Side-chain swaps in a nanobody against a MazG domain protein

The target is the NTP pyrophosphohydrolase MazG putative catalytic core domain-containing protein from Nostocaceae.

Target sequence: MTPVVKPSSWLEKGIQLKKVNNINLFKITDELSDRMQELVDKKTADSQTPEEEAELEAIGELVIIVTYINGMIANEARESNEPGNRDMGIDRN

Starting nanobody, numbered sequentially along the chain: EVQLVESGGGLVQAGGSLRLFCAASGFLISYNAMAWLRQAPGKRREWVATIDVLGNTAYADSVKDRFTISRDNAKNTVSLQMNSLKPEDTAIYFCARLKEYVAGLPDPRFDYWGQGTQVTVSS

This is the structural model for those sequences.
Amino acid sequence: MTPVVKPSSWLEKGIQLKKVNNINLFKITDELSDRMQELVDKKTADSQTPEEEAELEAIGELVIIVTYINGMIANEARESNEPGNRDMGIDRN
Amino acid sequence: EVQLVESGGGLVQAGGSLRLFCAASGFLISYNAMAWLRQAPGKRREWVATIDVLGNTAYADSVKDRFTISRDNAKNTVSLQMNSLKPEDTAIYFCARLKEYVAGLPDPRFDYWGQGTQVTVSS
């Protein structure tokens, strides 16, 4: 019986760091992106197995997690590196 | 086979409203950030609105409080509701997919967009 695919199944091969504007962000790899596209193609063709449906949902959850984490990283970096907006008159919010 | 097809454009009087639609195929909009762009005659293409994977929205200052981006994951469509239209909103409107969108960082990268739909606002 094939194990259920979880979002963590793709951590080592599906996630990489990429520097954007001198900030390290998480990005899905081409390998994971290709697998996701393959699963989407099967969904469109109504040929997905229940296991493949669960895999697509798991990959989707990973995309959501990565998006959320990247947002936190970017927000922290913007607050640290934004000239003028951290000036004394506007730094309250 | 990624395709984005815009619709809903037309001629409208100033102060009126239009709703634009974008039908996506070849990918799921639920796992991608999506945007509306526009290009007026003689001007460069400008960003109008974005909706990210989490459902957070952002708007250009020129359209804030008048335009609303939304999506329907079940229909795989993105919409742009445009209210209180002005002649300066006249443009070709494009639906686009973002490749590396991160809220709060500049320089989003669009990897696909459609042919666009014309919106003309008469005074």

All structures and binding effects described here come from computational prediction, and none from laboratory measurement.

The first design, Y31K/V102K, places lysines where the binder's Y31 (CDR1) rests against target M36 and G60 and its V102 (CDR3) against target L25 and N70. Much weaker binding is computed, and the starting sequence remains the working design. No reliable pose emerges, plausibly because burying charge on these largely nonpolar patches is costly.

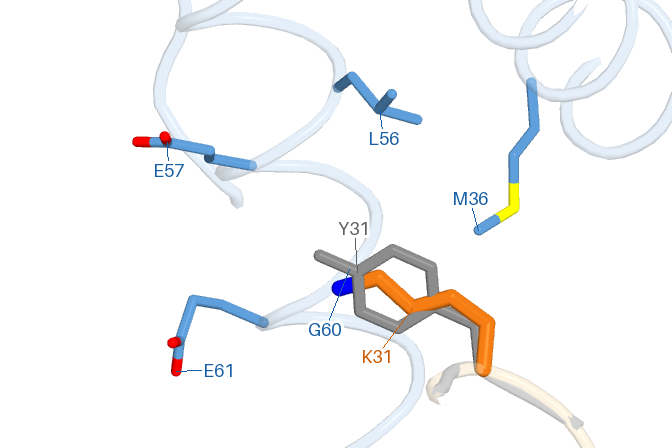
Y31K overlaid on the earlier pose, with the old side chain gray, the new one orange and target residues, including M36, L56 and G60, blue. Here and below, any dashes link polar atoms that lie close in one sampled model; the discussion ignores those that don't recur across predictions.

F27W/V102Y enlarges F27, which grazes target V40, and V102, which meets target L25 and N70. All told, the variant is predicted to bind more weakly and is set aside. Its placement is uncertain, though either larger ring might crowd the interface.

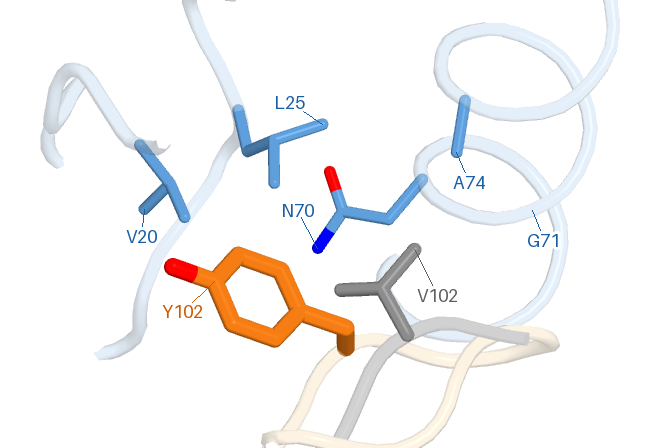
V102Y overlaid on the earlier pose, near target L25, N70 and A74.

L54D/L105M alters two leucines, L54 (CDR2) lying on target T67 and Y68, and L105 (CDR3) on target A74. The change seems to hurt predicted binding badly and is dropped. The model finds no convincing arrangement; aspartate probably suits a leucine's packing site poorly, although methionine may contribute.

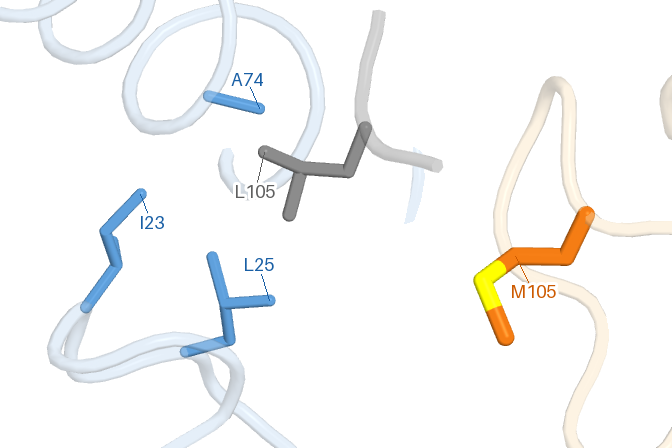
L105M overlaid on the earlier pose, near target I23, L25 and A74.

Y31F/L54D removes the hydroxyl from the ring touching target M36 and G60 and again puts aspartate by target T67 and Y68. Following these swaps, the modelled complex shows severely impaired binding, and neither is kept. The pose is again unresolved, and suspicion falls on the shared aspartate.

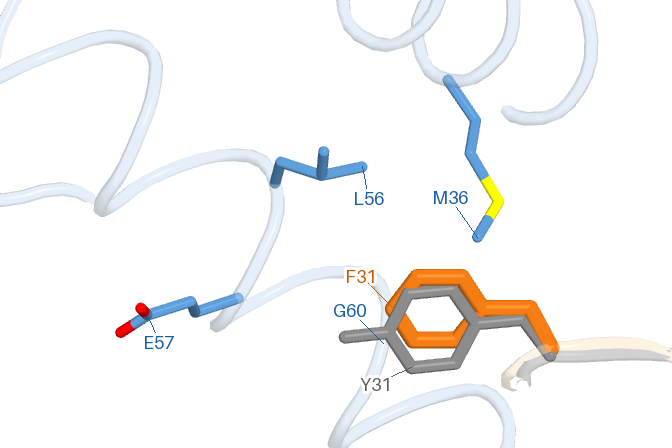
Y31F overlaid on the earlier pose, near target M36, L56 and G60.

L54I/Y101L reshapes the leucine on target T67 and Y68 and replaces a CDR3 tyrosine that has no stable partner. Predicted binding is enhanced, and this becomes the working design. In a shifted pose, I54 adds target I64 to the earlier contacts and L101 reaches target V63. Better coverage of this hydrophobic helix face is a likely reason, though the swaps cannot be credited separately.

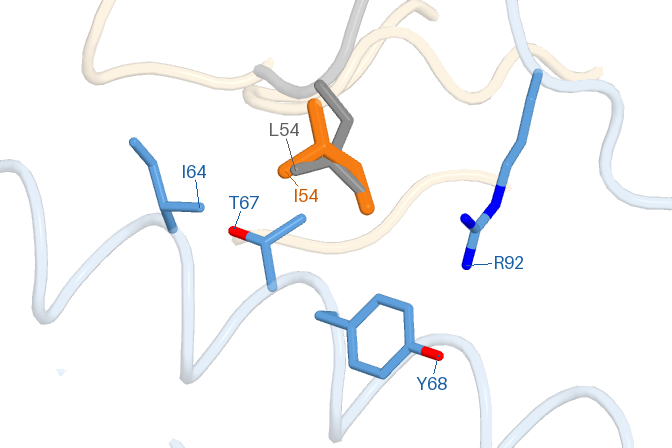
L54I beside target I64, T67 and Y68.

Y31L/E100R replaces Y31, now against target M36, L56 and G60, and reverses the charge of E100, which initially formed salt bridges with target K18 and K27 but now lacks a lasting contact. Incorporating the pair is expected to reduce affinity sharply, so it is discarded. No dependable pose results; arginine might be repelled by those lysines.

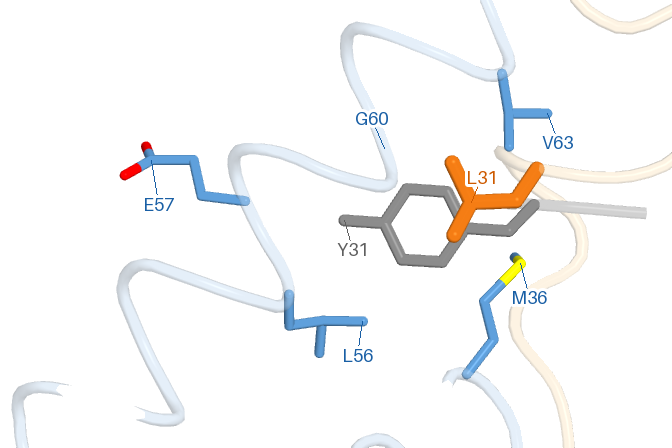
Y31L beside target M36, L56, G60 and V63.

L101V/G104F shortens the leucine on target V63 and adds a ring at G104, which has no consistent contact. Weaker binding is computed, and the working design stands. The binder cannot be placed reliably, but lost reach at 101 or lost glycine flexibility at 104 could be responsible.

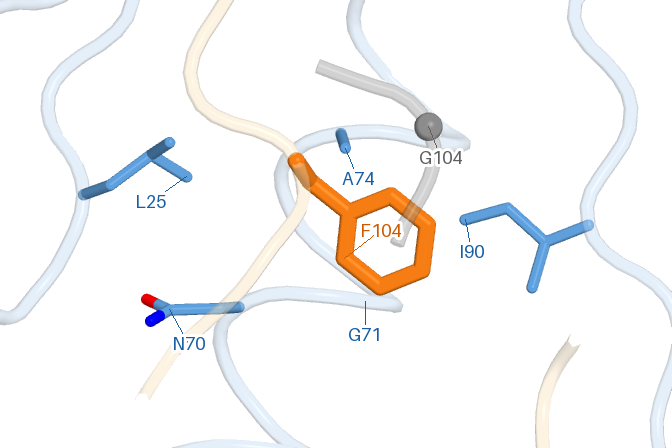
G104F overlaid on the earlier pose, near target L25, N70 and A74.

G55P/N56R changes two CDR2 residues, neither steadily engaged with the target. Overall, the variant is predicted to bind about as well and is not adopted. The pose moves and R56 settles against target Y68 and G71, while P55 remains unengaged. Added contact at this spot apparently brings no net benefit.

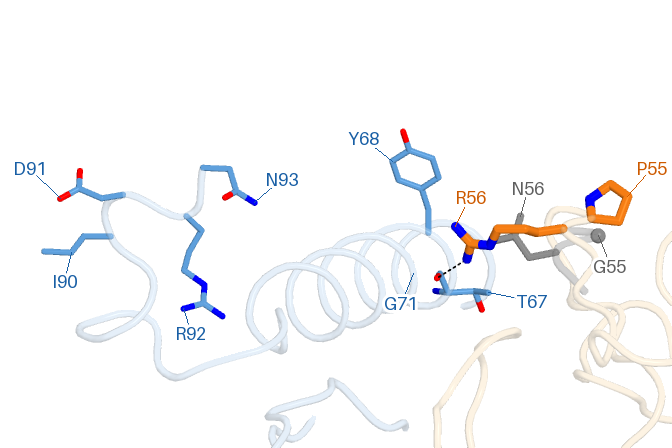
G55P and N56R near target T67, Y68 and G71.

Y31F/N32F puts phenylalanines at Y31, which touches target M36, L56 and G60, and N32, which has no regular partner. In the model the change seems to do little, and it is left behind. F31 keeps the same contacts, F32 gains none, and the binder's L101 picks up target V66. The tyrosine hydroxyl therefore looks dispensable, further implicating L54D in the earlier loss.

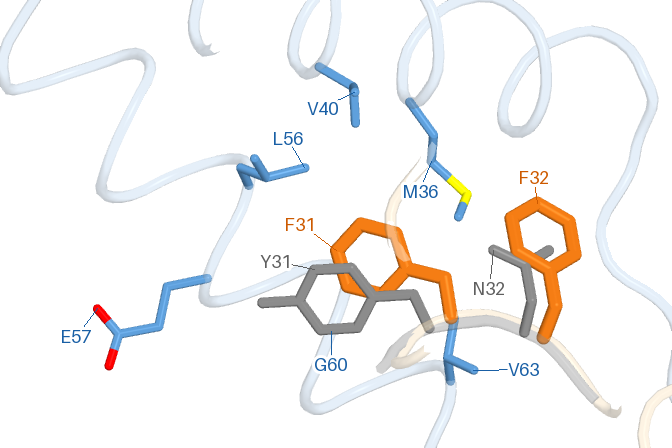
Y31F and N32F near target M36, V40, L56 and G60.

V53P/L105I exchanges the valine on target V63, I64 and T67 and the leucine now on target L25. With both swaps, the complex shows improved predicted binding, and they enter the working design. The pose shifts, leaving P53 on target V63 and T67 and I105 just brushing target V20, L25 and A74. These contacts do not explain the gain; proline may hold CDR2 in a favorable shape.

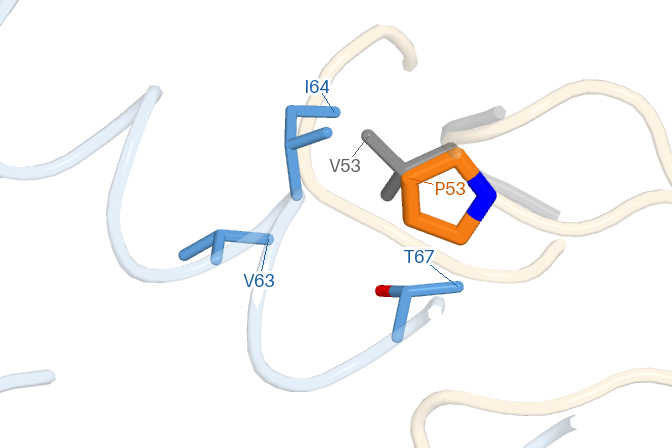
V53P beside target V63, I64 and T67.

I54V/L101Y trims the isoleucine on target I64, T67 and Y68 and restores tyrosine at 101, where leucine now touches target I28 and V63 and hydrogen-bonds through its backbone to target N70. Predicted binding is greatly diminished, and both are rejected. No trustworthy pose remains. Valine may underfill its site, or tyrosine may overfill the leucine's.

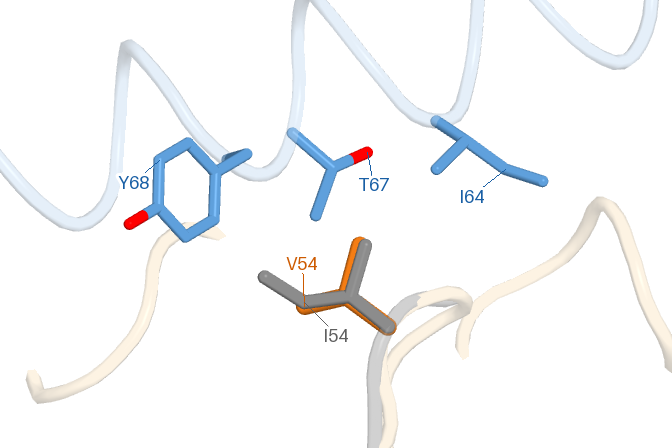
I54V beside target I64, T67 and Y68.

Y31L/R109E replaces the ring lying on target M36, G60 and V63 and reverses the charge of R109, which skims target V20. Incorporating both is expected to boost affinity, and they are carried forward. L31 retains target M36 and V63, E109 has no persistent contact, and the binder's E100 and I105 both settle onto target L25. The gain may partly reflect a better-seated CDR3. Since leucine is acceptable here, E100R becomes the likelier cause of the Y31L/E100R loss.

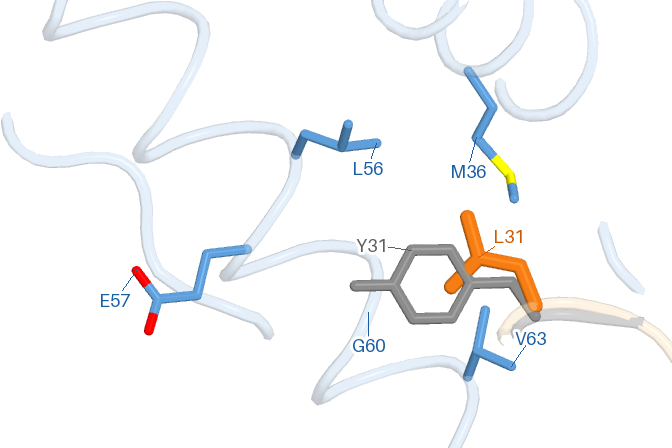
Y31L among target M36, L56, G60 and V63.

K99Y/D107N removes two CDR3 charges: K99 lightly touches target K27, and D107 makes a backbone hydrogen bond to target N21. Far weaker binding is computed, so the working design is unchanged. In the altered pose Y99 still grazes target K27, but N107 merely brushes target N21, and the binder's E100 and L101 lose target L25 and I28, respectively. The disturbance seems to spread along the loop.

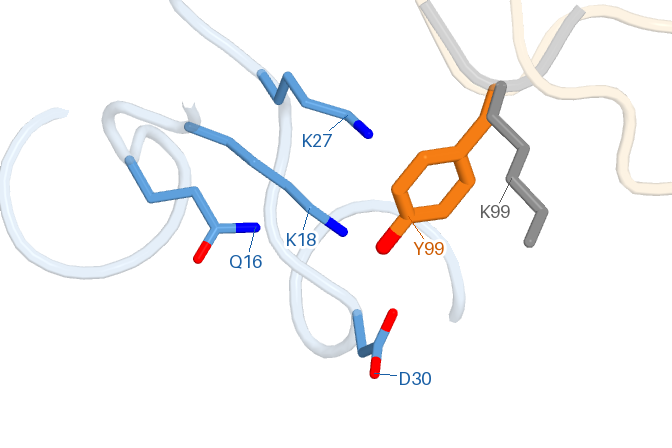
K99Y near target Q16, K18, K27 and D30.

G26T/L101V adds a side chain at G26, whose backbone bonds to target Q37, and shortens the leucine engaging target I28, V63 and N70. Taken together, the swaps give much weaker predicted binding and are abandoned. T26 keeps its bond and V101 its packing, but the pose shifts and the backbone bonds to target N70 and N21 disappear. Both designs containing V101 fare poorly, suggesting that its short, beta-branched shape suits this loop less well.

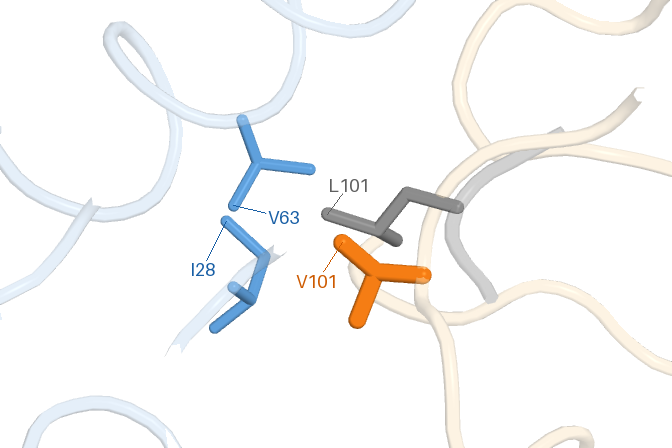
L101V beside target I28 and V63, with the old binder overlaid on the new pose.

P53N/E100T puts small polar residues in place of the proline on target V63 and T67 and the glutamate on target V20 and L25. The change seems to hurt modelled binding greatly and is not retained. N53 hydrogen-bonds to target T67 but leaves V63, T100 keeps only target V20, and L101 loses target I28 and N70. The new bond probably cannot repay the lost contacts.

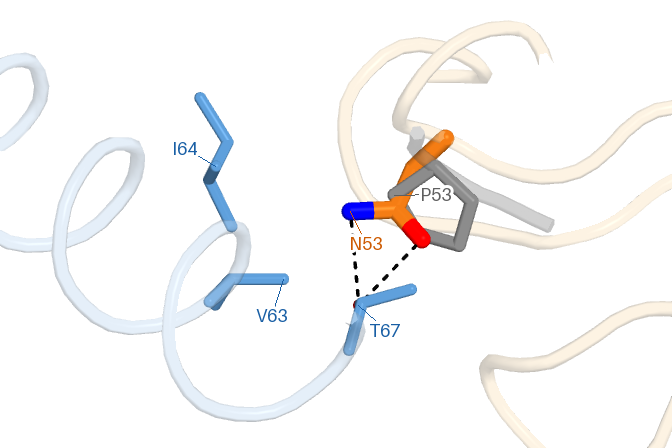
P53N beside target V63, I64 and T67.

L28F/K99Y introduces rings at L28, which rests on target V40, and K99, which grazes target K27. Following these swaps, predicted binding is severely impaired, and the working design stays. The pose is indeterminate. K99Y now features in two large losses, although crowding by F28 is also possible.

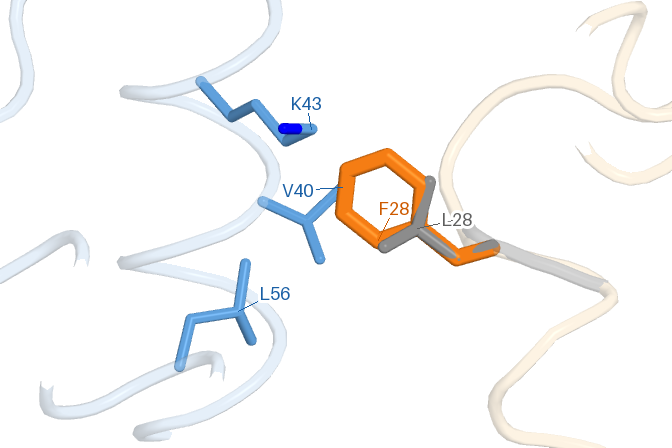
L28F overlaid on the earlier pose, near target V40, K43 and L56.

The best design overall is Y31L/V53P/L54I/Y101L/L105I/R109E. It is predicted to bind far better than the starting nanobody, with moderate confidence in its interface.

Final sequence: EVQLVESGGGLVQAGGSLRLFCAASGFLISLNAMAWLRQAPGKRREWVATIDPIGNTAYADSVKDRFTISRDNAKNTVSLQMNSLKPEDTAIYFCARLKELVAGIPDPEFDYWGQGTQVTVSS

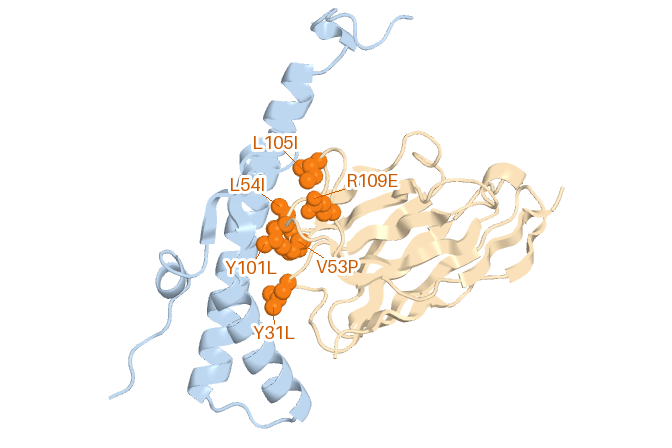
The final complex, with the target pale blue, the binder pale orange and side chains that differ from the start as orange spheres.

The predictions favor a binder that covers the target's helices with aliphatic side chains: L28 on target V40, L31 on target M36 and V63, P53 and I54 across target V63, I64, T67 and Y68, and L101 bridging target V63 and the strand residue I28. The binder's E100 and I105 cover target L25, while D52 and V102 rest on target T67 and N70, respectively. Loop shapes should preserve the backbone hydrogen bonds from binder G26 to target Q37, L101 to target N70, G104 to target R78, and P106 and D107 to target N21.

The predictions disfavor designs with charge at binder packing positions 31, 54 and 102, arginine at 100, valine or tyrosine at 101, tyrosine at 99, or small polar replacements at 53 and 100. Because every swap comes with a partner, these individual preferences remain inferences.